The target was a DUF4325 domain-containing protein from Candidatus Marsarchaeota group 2.

Target sequence: MHFTGEVGVTSSKVVRVKDHLPVLAVRAACDELFNHTESLPADNVVADFDTFTIASRSFIHQYLLRKERSNKKISEINLHPVIARMLSVVKKQIEESKPSSANSHG

Starting minibinder sequence: SRAEKVAEVMKVVLRMRNRANRRMEDVFDRYAPKNREKTIRIIKRMLKRQYEAMLEYVREQLGNENPEEIVAAL

In silico complex, binder last:
């Protein structure tokens, strides 16, 4: 349980992703991670990606969509360089699909 | 030209990735209710094989020493 927070509340929780997911693939697995994360009483969540070296694009895309939608402040630690690059690239792709057009993705 | 070759390779890799992602989603939806742990082991293997296949394709087509950067940029 958390208190109604002011900006200065430092309630943080580390979520070790390896404790919840054996692989970073499929959107449903990503949703399960976020269902857990959203249930935590902390307003700030640090997702620890230690041990993962690869991820599917569908997982990465779902992760970013859920992170954007979440009311929690979510950050990442221990990102493998390839996964960090995927997050950056997919984030740019999502941003490009929003502000310049009403059309769907090609 | 080199630029046209790179563009074509990227299109192929995108199709490989999209097809593999769809297949992993279908495998999960179909088989996870029956045996979740086995299904997850299969998906982990599929992800690894797909990633390796994309790297190998890029390496073969473009001769890159670091195909990981190209694949990650997709």
């Amino acid at each position: 349980m958390h208190f109604t927070g002011e900006v200065g509340v430092t309630s943080s929780k580390v979520v070790r992703v390896k404790d919840h997911l054996p692989v970073l693939a499929v959107r449903a697995a990503c949703d399960e991670l976020f269902n857990h994360t959203e249930s935590l009483p902390a307003d700030n969540v640090v997702a620890d990606f230690d041990t993962f070296t690869i991820a599917s694009r569908s997982f990465i895309h779902q992760y970013l969509l859920r992170k954007e939608r979440s009311n929690k402040k979510i950050s990442e630690i221990n990102l493998h360089p390839v996964i960090a690059r995927m997050l950056s690239v997919v984030k740019k792709q999502i941003e490009e699909s929003k502000p310049s057009s009403a059309n769907s993705h090609g | 030209s080199r630029a046209e070759k790179v563009a074509e390779v990227m299109k192929v890799v995108l199709r490989m990735r999209n097809r593999a992602n769809r297949r992993m989603e279908d495998v999960f939806d179909r088989y996870a209710p029956k045996n979740r742990e086995k299904t997850i082991r299969i998906i982990k293997r599929m992800l690894k094989r797909q990633y390796e296949a994309m790297l190998e394709y890029v390496r073969e087509q473009l001769g890159n020493e670091n195909p990981e950067e190209i694949v990650a940029a997709l």

Every structure and outcome here was predicted by computation, and no affinity was measured.

## Design 1: positions 47 and 73

The pair p.Leu47Arg/p.Ala73Leu was strongly disfavored by the calculation relative to the starting binder, the first parent. Binder Leu47, in helix 2, had rested against target Ile54, Ala55 and Ser56, whereas Ala73, in helix 3, only grazed target Val89 and Gln93. The variant could not be placed reliably on the target. Burying a charge at position 47 seemed the likelier cause, although the replacements were not separated.

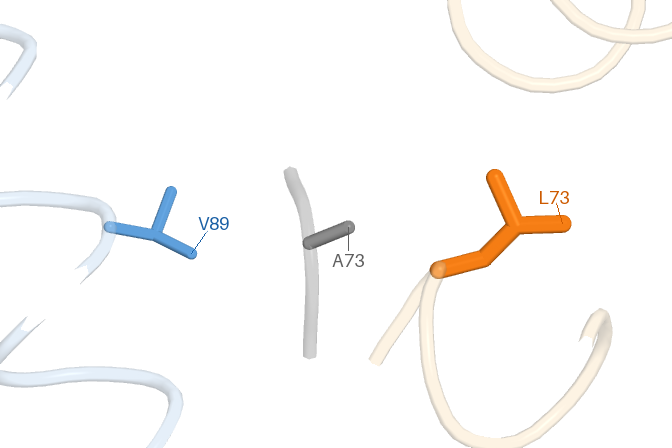
The p.Ala73Leu replacement near target Val89, overlaid on the parent's pose, with the old side chain gray, the new one orange and the target blue. Here and below, any dashes link polar atoms that lie close in one sampled model; the text goes by what most predictions agree on, which may be fewer bonds.

## Design 2: positions 21 and 48

With p.Asn21Asp/p.Lys48Glu, computed binding went down sharply. In the parent, Asn21 in helix 1 lay against target Ser58, and Lys48 in helix 2 just reached target Ile54. Both replacements made the binder more negative, but no dependable complex emerged to show what either did.

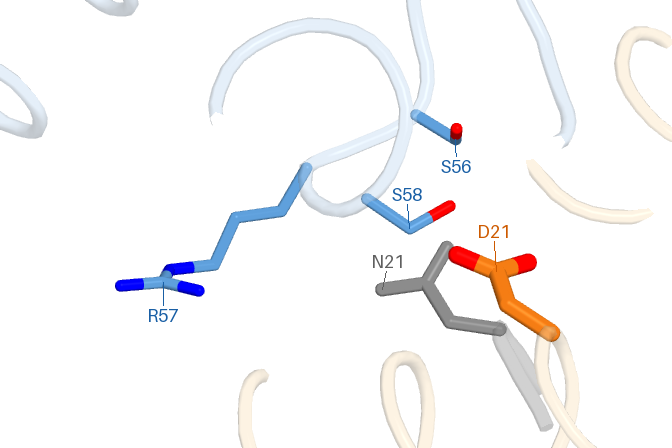
The p.Asn21Asp replacement on the parent's pose, beside target Ser56, Arg57 and Ser58.

## Design 3: position 74

The predicted effect of p.Leu74Val was neutral, and the parent was retained. The binder's terminal leucine had brushed target Arg57, Val89 and Gln93, while the shorter valine found no lasting partner. Elsewhere, binder Asn21 gained packing and a backbone hydrogen bond with target Arg57, and binder Arg17 no longer held its charge near that residue. These shifts brought no clear net benefit.

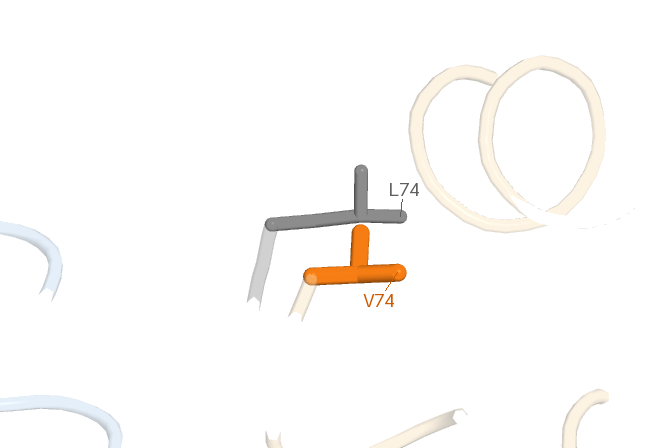
The p.Leu74Val replacement, with no target residue near enough to be drawn.

## Design 4: position 28

The p.Phe28Leu design was predicted to bind worse. Binder Phe28, in helix 1, had covered target Val26 and Ala28, and with leucine the binding geometry became uncertain. Since leucine is also hydrophobic, this patch probably needed the breadth or reach of the aromatic ring.

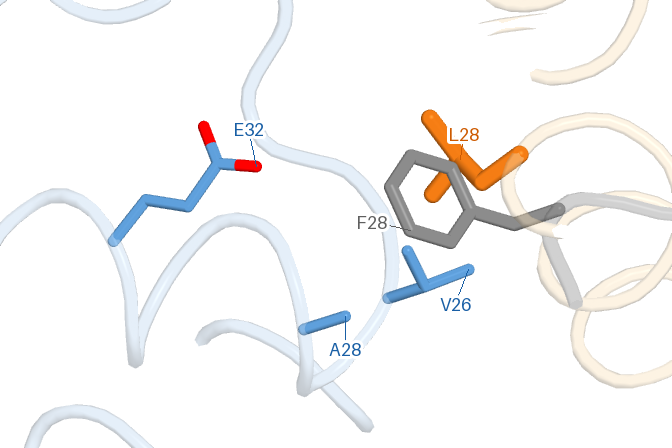
The p.Phe28Leu replacement with target Val26, Ala28 and Glu32.

## Design 5: positions 43 and 51

Combining p.Ile43Trp/p.Tyr51Phe had a large negative predicted effect. On the parent's helix 2, Ile43 met target Val26, and Tyr51 met target Ile54 and Val82. The variant gave no trustworthy arrangement. Tryptophan may have crowded a space suited to isoleucine, though a cost from losing the tyrosine hydroxyl could not be excluded.

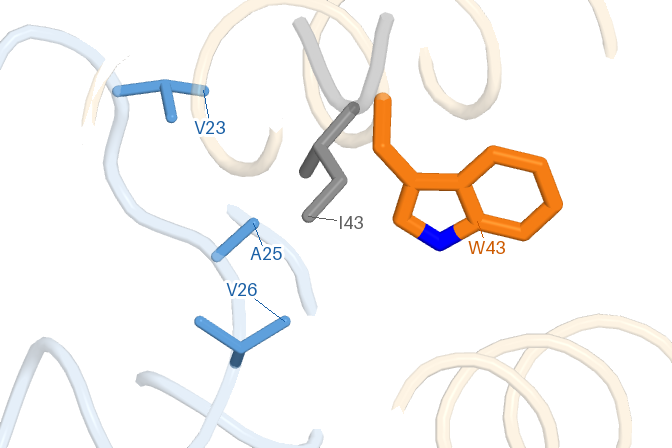
The p.Ile43Trp replacement on the parent's pose, near target Val23, Ala25 and Val26.

## Design 6: position 36

The calculation disfavored p.Arg36Tyr. Binder Arg36, in helix 2, had formed a salt bridge with target Glu32. Tyrosine can donate a hydrogen bond but carries no positive charge, so the lost attraction was a plausible explanation, although the variant's placement was too uncertain to confirm it.

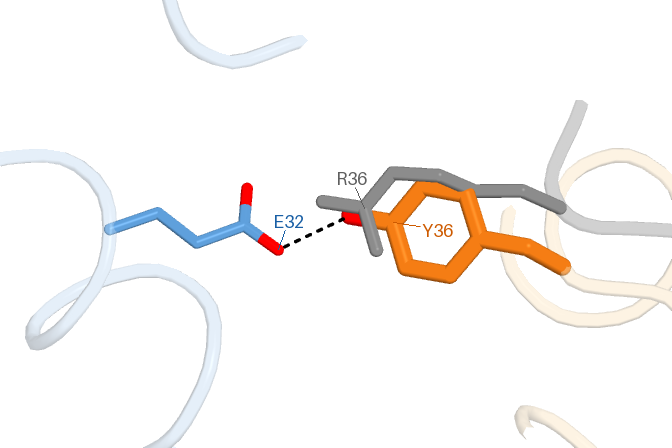
The p.Arg36Tyr replacement opposite target Glu32.

## Design 7: position 51

With p.Tyr51Trp, computed binding went up sharply. The binder's new tryptophan kept the tyrosine's contacts with target Ile54 and Val82 and also reached Met86. Its larger ring system probably covered this hydrophobic patch more completely. This design became the parent.

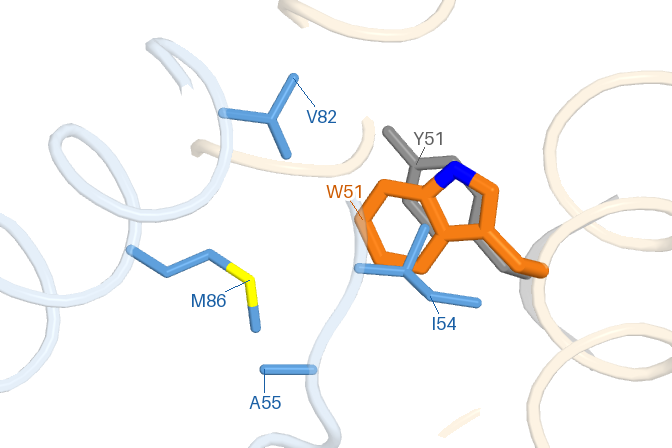
The p.Tyr51Trp replacement among target Ile54, Ala55, Val82 and Met86.

## Design 8: positions 21 and 40

The p.Asn21Thr/p.Ile40Val design was predicted to bind far worse than the new parent. Binder Asn21 had only skimmed target Ser56, Arg57 and Ser58 in that model, and threonine settled against Ser58. In helix 2, binder Val40 touched target Pro22 as isoleucine had. The contacts did not explain the drop, though both new residues are less comfortable in helices than many alternatives.

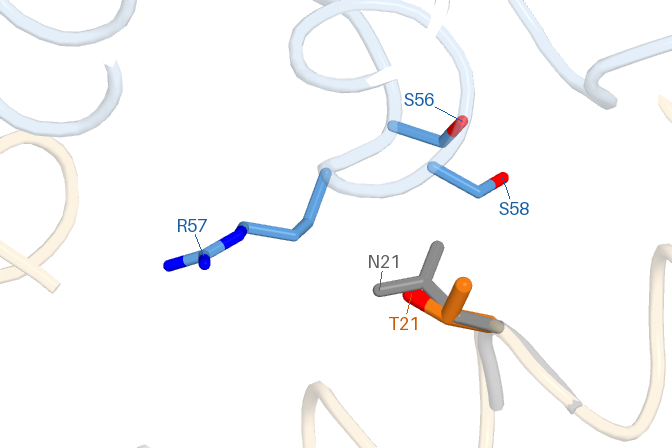
The p.Asn21Thr replacement beside target Ser56, Arg57 and Ser58.

## Design 9: position 17

The predicted effect of p.Arg17Tyr was strongly negative. Binder Arg17, in helix 1, had leaned on target Arg57 despite their like charges. Tyrosine contacted target Ser56, Arg57 and Met86 and hydrogen-bonded to the backbone of Ala55, but binder Glu68 lost its contact with target Val82. The ring may have gained local contacts at the expense of how helix 3 sat, so removing an apparent repulsion was not enough.

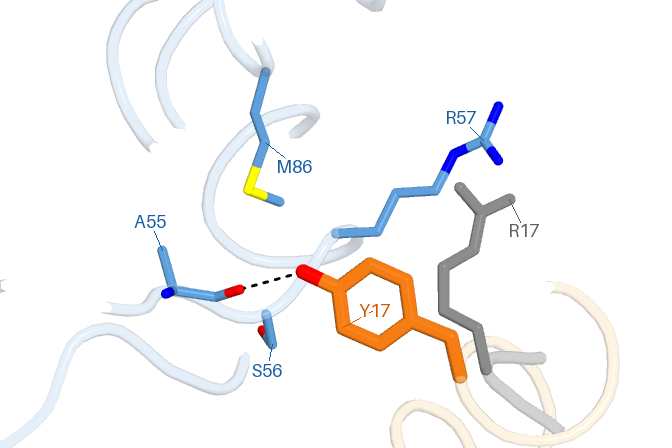
The p.Arg17Tyr replacement with target Ala55, Ser56, Arg57 and Met86.

## Design 10: position 48

On its own, p.Lys48Glu was favored by the calculation. Like lysine, the binder's glutamate made only glancing contact with target Ile54, so direct packing offered no explanation. Reversing the charge might have eased repulsion within the lysine- and arginine-rich helix 2. Glu48 was carried forward with Trp51 in the new parent.

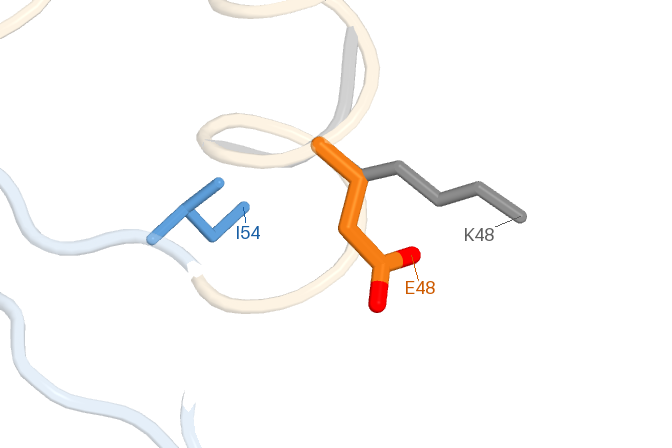
The p.Lys48Glu replacement near target Ile54.

## Design 11: positions 27 and 51

Computed binding fell steeply with p.Val27Ile/p.Trp51Arg. Binder position 27 had no persistent contact with the target in either form. Arg51 still met target Ile54 but gave up Val82 and Met86. Binder Glu68 also left target Val82, and backbone-mediated hydrogen bonds from binder Asn21 to target Ser58 and binder Leu74 to target Gln93 disappeared. A charged group on the hydrophobic patch was the more plausible cause, although it was not tested alone.

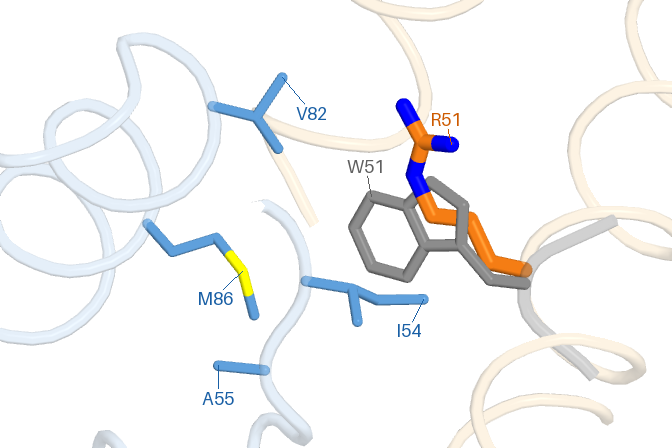
The p.Trp51Arg replacement among target Ile54, Ala55, Val82 and Met86.

## Design 12: positions 21 and 51

The calculation heavily disfavored p.Asn21Thr/p.Trp51Leu. In this parent, Asn21 hydrogen-bonded to target Ser56 and Ser58, while Trp51 spanned target Ile54, Val82 and Met86. No reliable complex was obtained for the variant. Threonine may have disturbed the polar contacts, leucine may have been too small for the patch, or both.

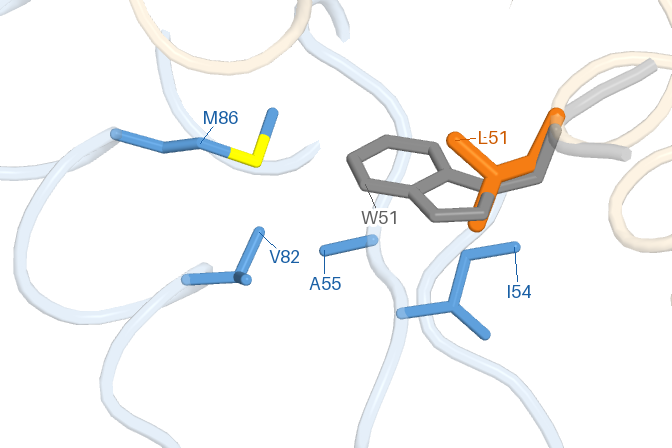
The p.Trp51Leu replacement with target Ile54, Ala55, Val82 and Met86.

## Design 13: positions 43 and 44

The p.Ile43His/p.Lys44Arg design was predicted to bind much worse. Binder Ile43 and Lys44, neighbors in helix 2, had lain against target Val26 and Val23, respectively. An imidazole ring and a broad guanidinium group might both suit these valines poorly, but the variant's position was unresolved and neither could be singled out.

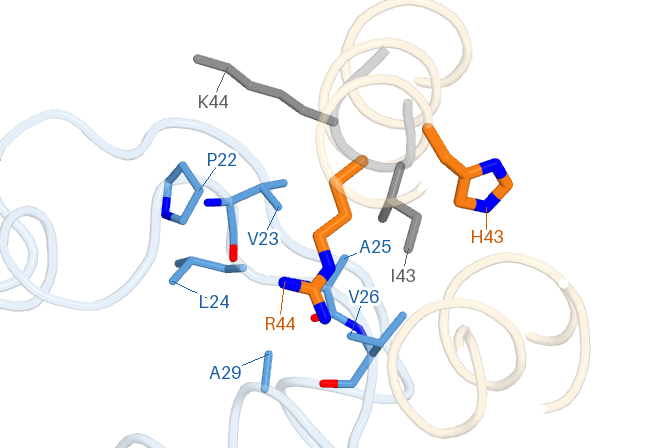
The p.Ile43His/p.Lys44Arg replacements on the parent's pose, along target Pro22 to Val26 and Ala29.

## Design 14: positions 21 and 74

For p.Asn21Asp/p.Leu74Ala, the predicted effect was positive. Binder Asp21 kept the hydrogen bond to the backbone of target Ser58 and exchanged asparagine's other hydrogen bonds for packing against Arg57 and Ser58. Binder Ala74 only grazed target Gln93, losing the backbone hydrogen bond made by Leu74. Meanwhile, binder Leu14 reached target Arg57, and binder Ala72 reached target Val82.

A carboxylate could suit this spot, near an arginine and the backbone amides at the start of a target helix, but the gain belonged to the pair. Asp21 and Glu48 had been strongly disfavored together in design 2, which suggested that their effect depended on Trp51, Ala74 or both. This design became the parent.

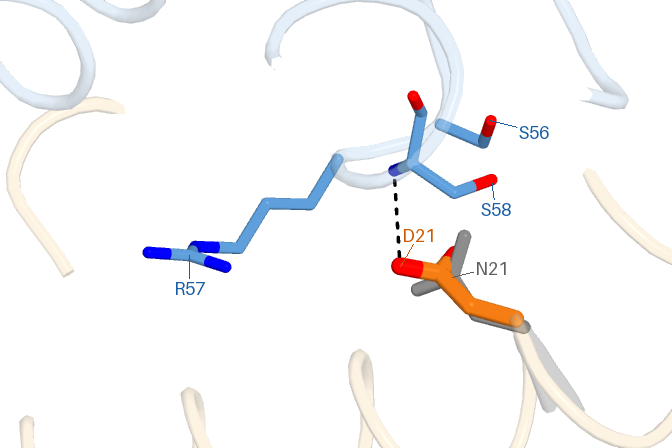
The p.Asn21Asp replacement beside target Ser56, Arg57 and Ser58.

## Design 15: positions 21 and 68

After p.Asp21Ile/p.Glu68Arg, computed binding went far down. Binder Ile21, whose side chain cannot hydrogen-bond, scarcely reached target Ser58, while Arg68 in helix 3 still met target Val82. Binder Leu14, Glu25 and Ala72 lost their packing against target Arg57, Arg27 and Val82, respectively. Removing a polar anchor may have loosened the interface, although the charge reversal could also have contributed.

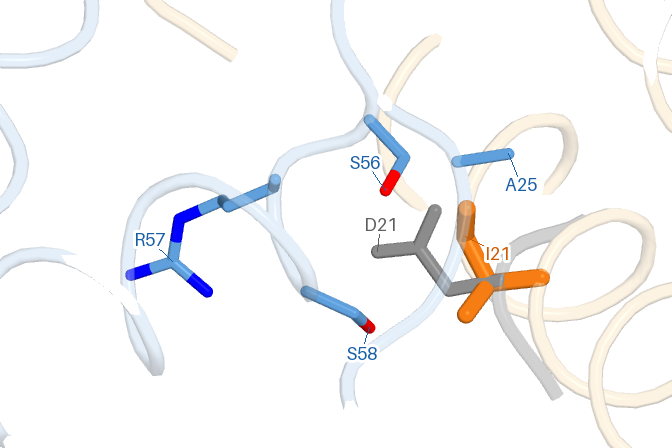
The p.Asp21Ile replacement with target Ala25, Ser56, Arg57 and Ser58.

## Design 16: position 44

The single replacement p.Lys44Arg was strongly disfavored by the calculation. Binder Lys44 had rested on target Val23, and the arginine variant lacked a credible bound arrangement. Because the charge was preserved, shape probably mattered, with lysine's slimmer end fitting where guanidinium did not. This replacement might therefore have sufficed to cause the drop in design 13.

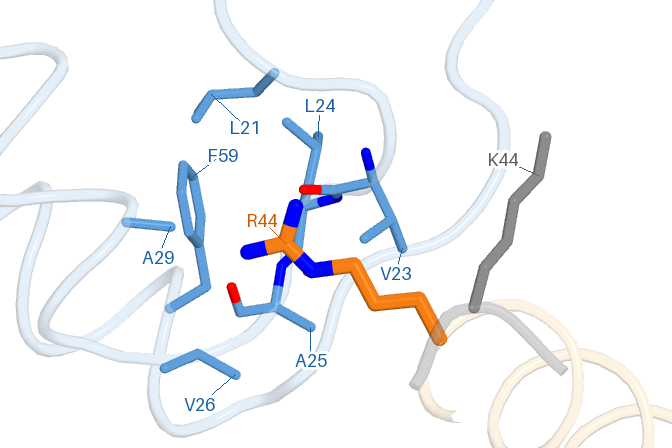
The p.Lys44Arg replacement on the parent's pose, with target residues including Val23, Leu24, Val26 and Phe59.

## Design 17: position 47

With p.Leu47His, the binder was predicted to bind far worse, and the parent was kept. Histidine contacted target Ile54, Ala55 and Ser56, just as leucine had. However, binder Asp21 and Glu25 lost their hydrogen bonds to the backbones of target Ser58 and Arg27, and binder Leu14 left target Arg57. Asp21 bonded to the Ser58 side chain instead. The flat, polar ring probably fitted differently enough to disturb its neighbors.

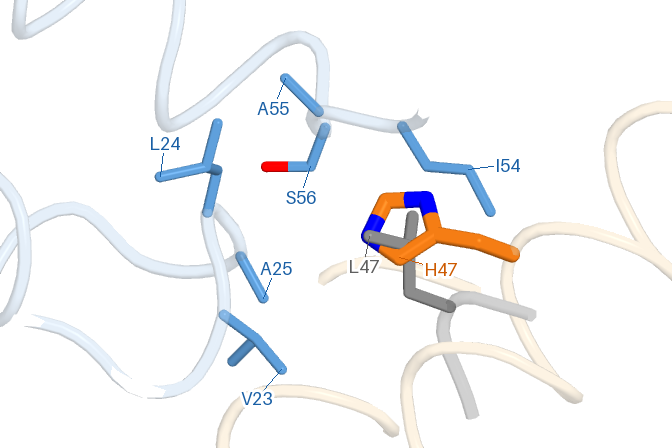
The p.Leu47His replacement between target Val23 to Ala25 and Ile54 to Ser56.

## What the predictions favored

Design 14 was the best overall and was predicted to bind far better than the starting binder. It carried p.Asn21Asp/p.Lys48Glu/p.Tyr51Trp/p.Leu74Ala, and its interface was modelled with confidence.

Final sequence: SRAEKVAEVMKVVLRMRNRADRRMEDVFDRYAPKNREKTIRIIKRMLERQWEAMLEYVREQLGNENPEEIVAAA

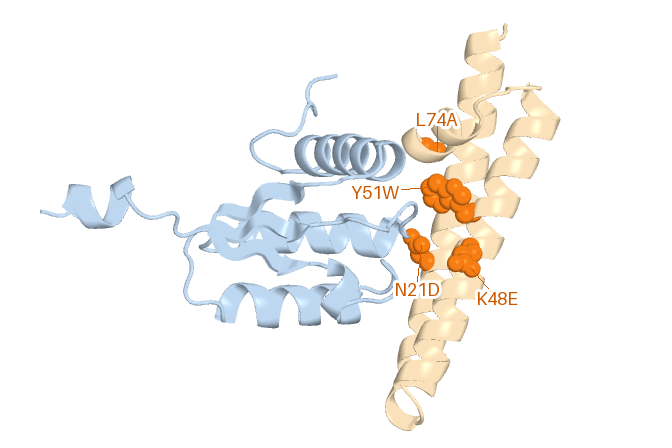
The whole final complex, with the target pale blue, the binder pale orange and the side chains that differ from the start as orange spheres.

The predictions favored a closely fitted, largely hydrophobic face on binder helix 2. The clearest preference was for tryptophan at position 51, covering target Ile54, Val82 and Met86, with nonpolar Leu47 beside it on the target's Ile54 to Ser56 loop. Binder Ile40, Lys44 and Ile43 lined target Pro22, Val23 and Val26, and helix 1 supplied aromatic Phe28 for target Val26 and Ala28. From helix 3, Glu68 and Ala72 met the target around Val82 and Arg85.

Around this face, the favored design placed specific polar partners: binder Arg36 for target Glu32, Glu25 for target Ser58 and the Arg27 backbone, and Asp21 for the target's Ser58 backbone. Binder Leu14 and Arg17 lay against target Arg57. Glu48 was favored once Trp51 was present, and Asp21 only alongside Trp51 and Ala74.

As single replacements, the predictions argued against tyrosine at binder position 17 or 36, leucine at 28, arginine at 44 and histidine at 47. Paired replacements cautioned, less conclusively, against threonine or isoleucine at 21, rings at 43, arginine at 47, and arginine or leucine at 51.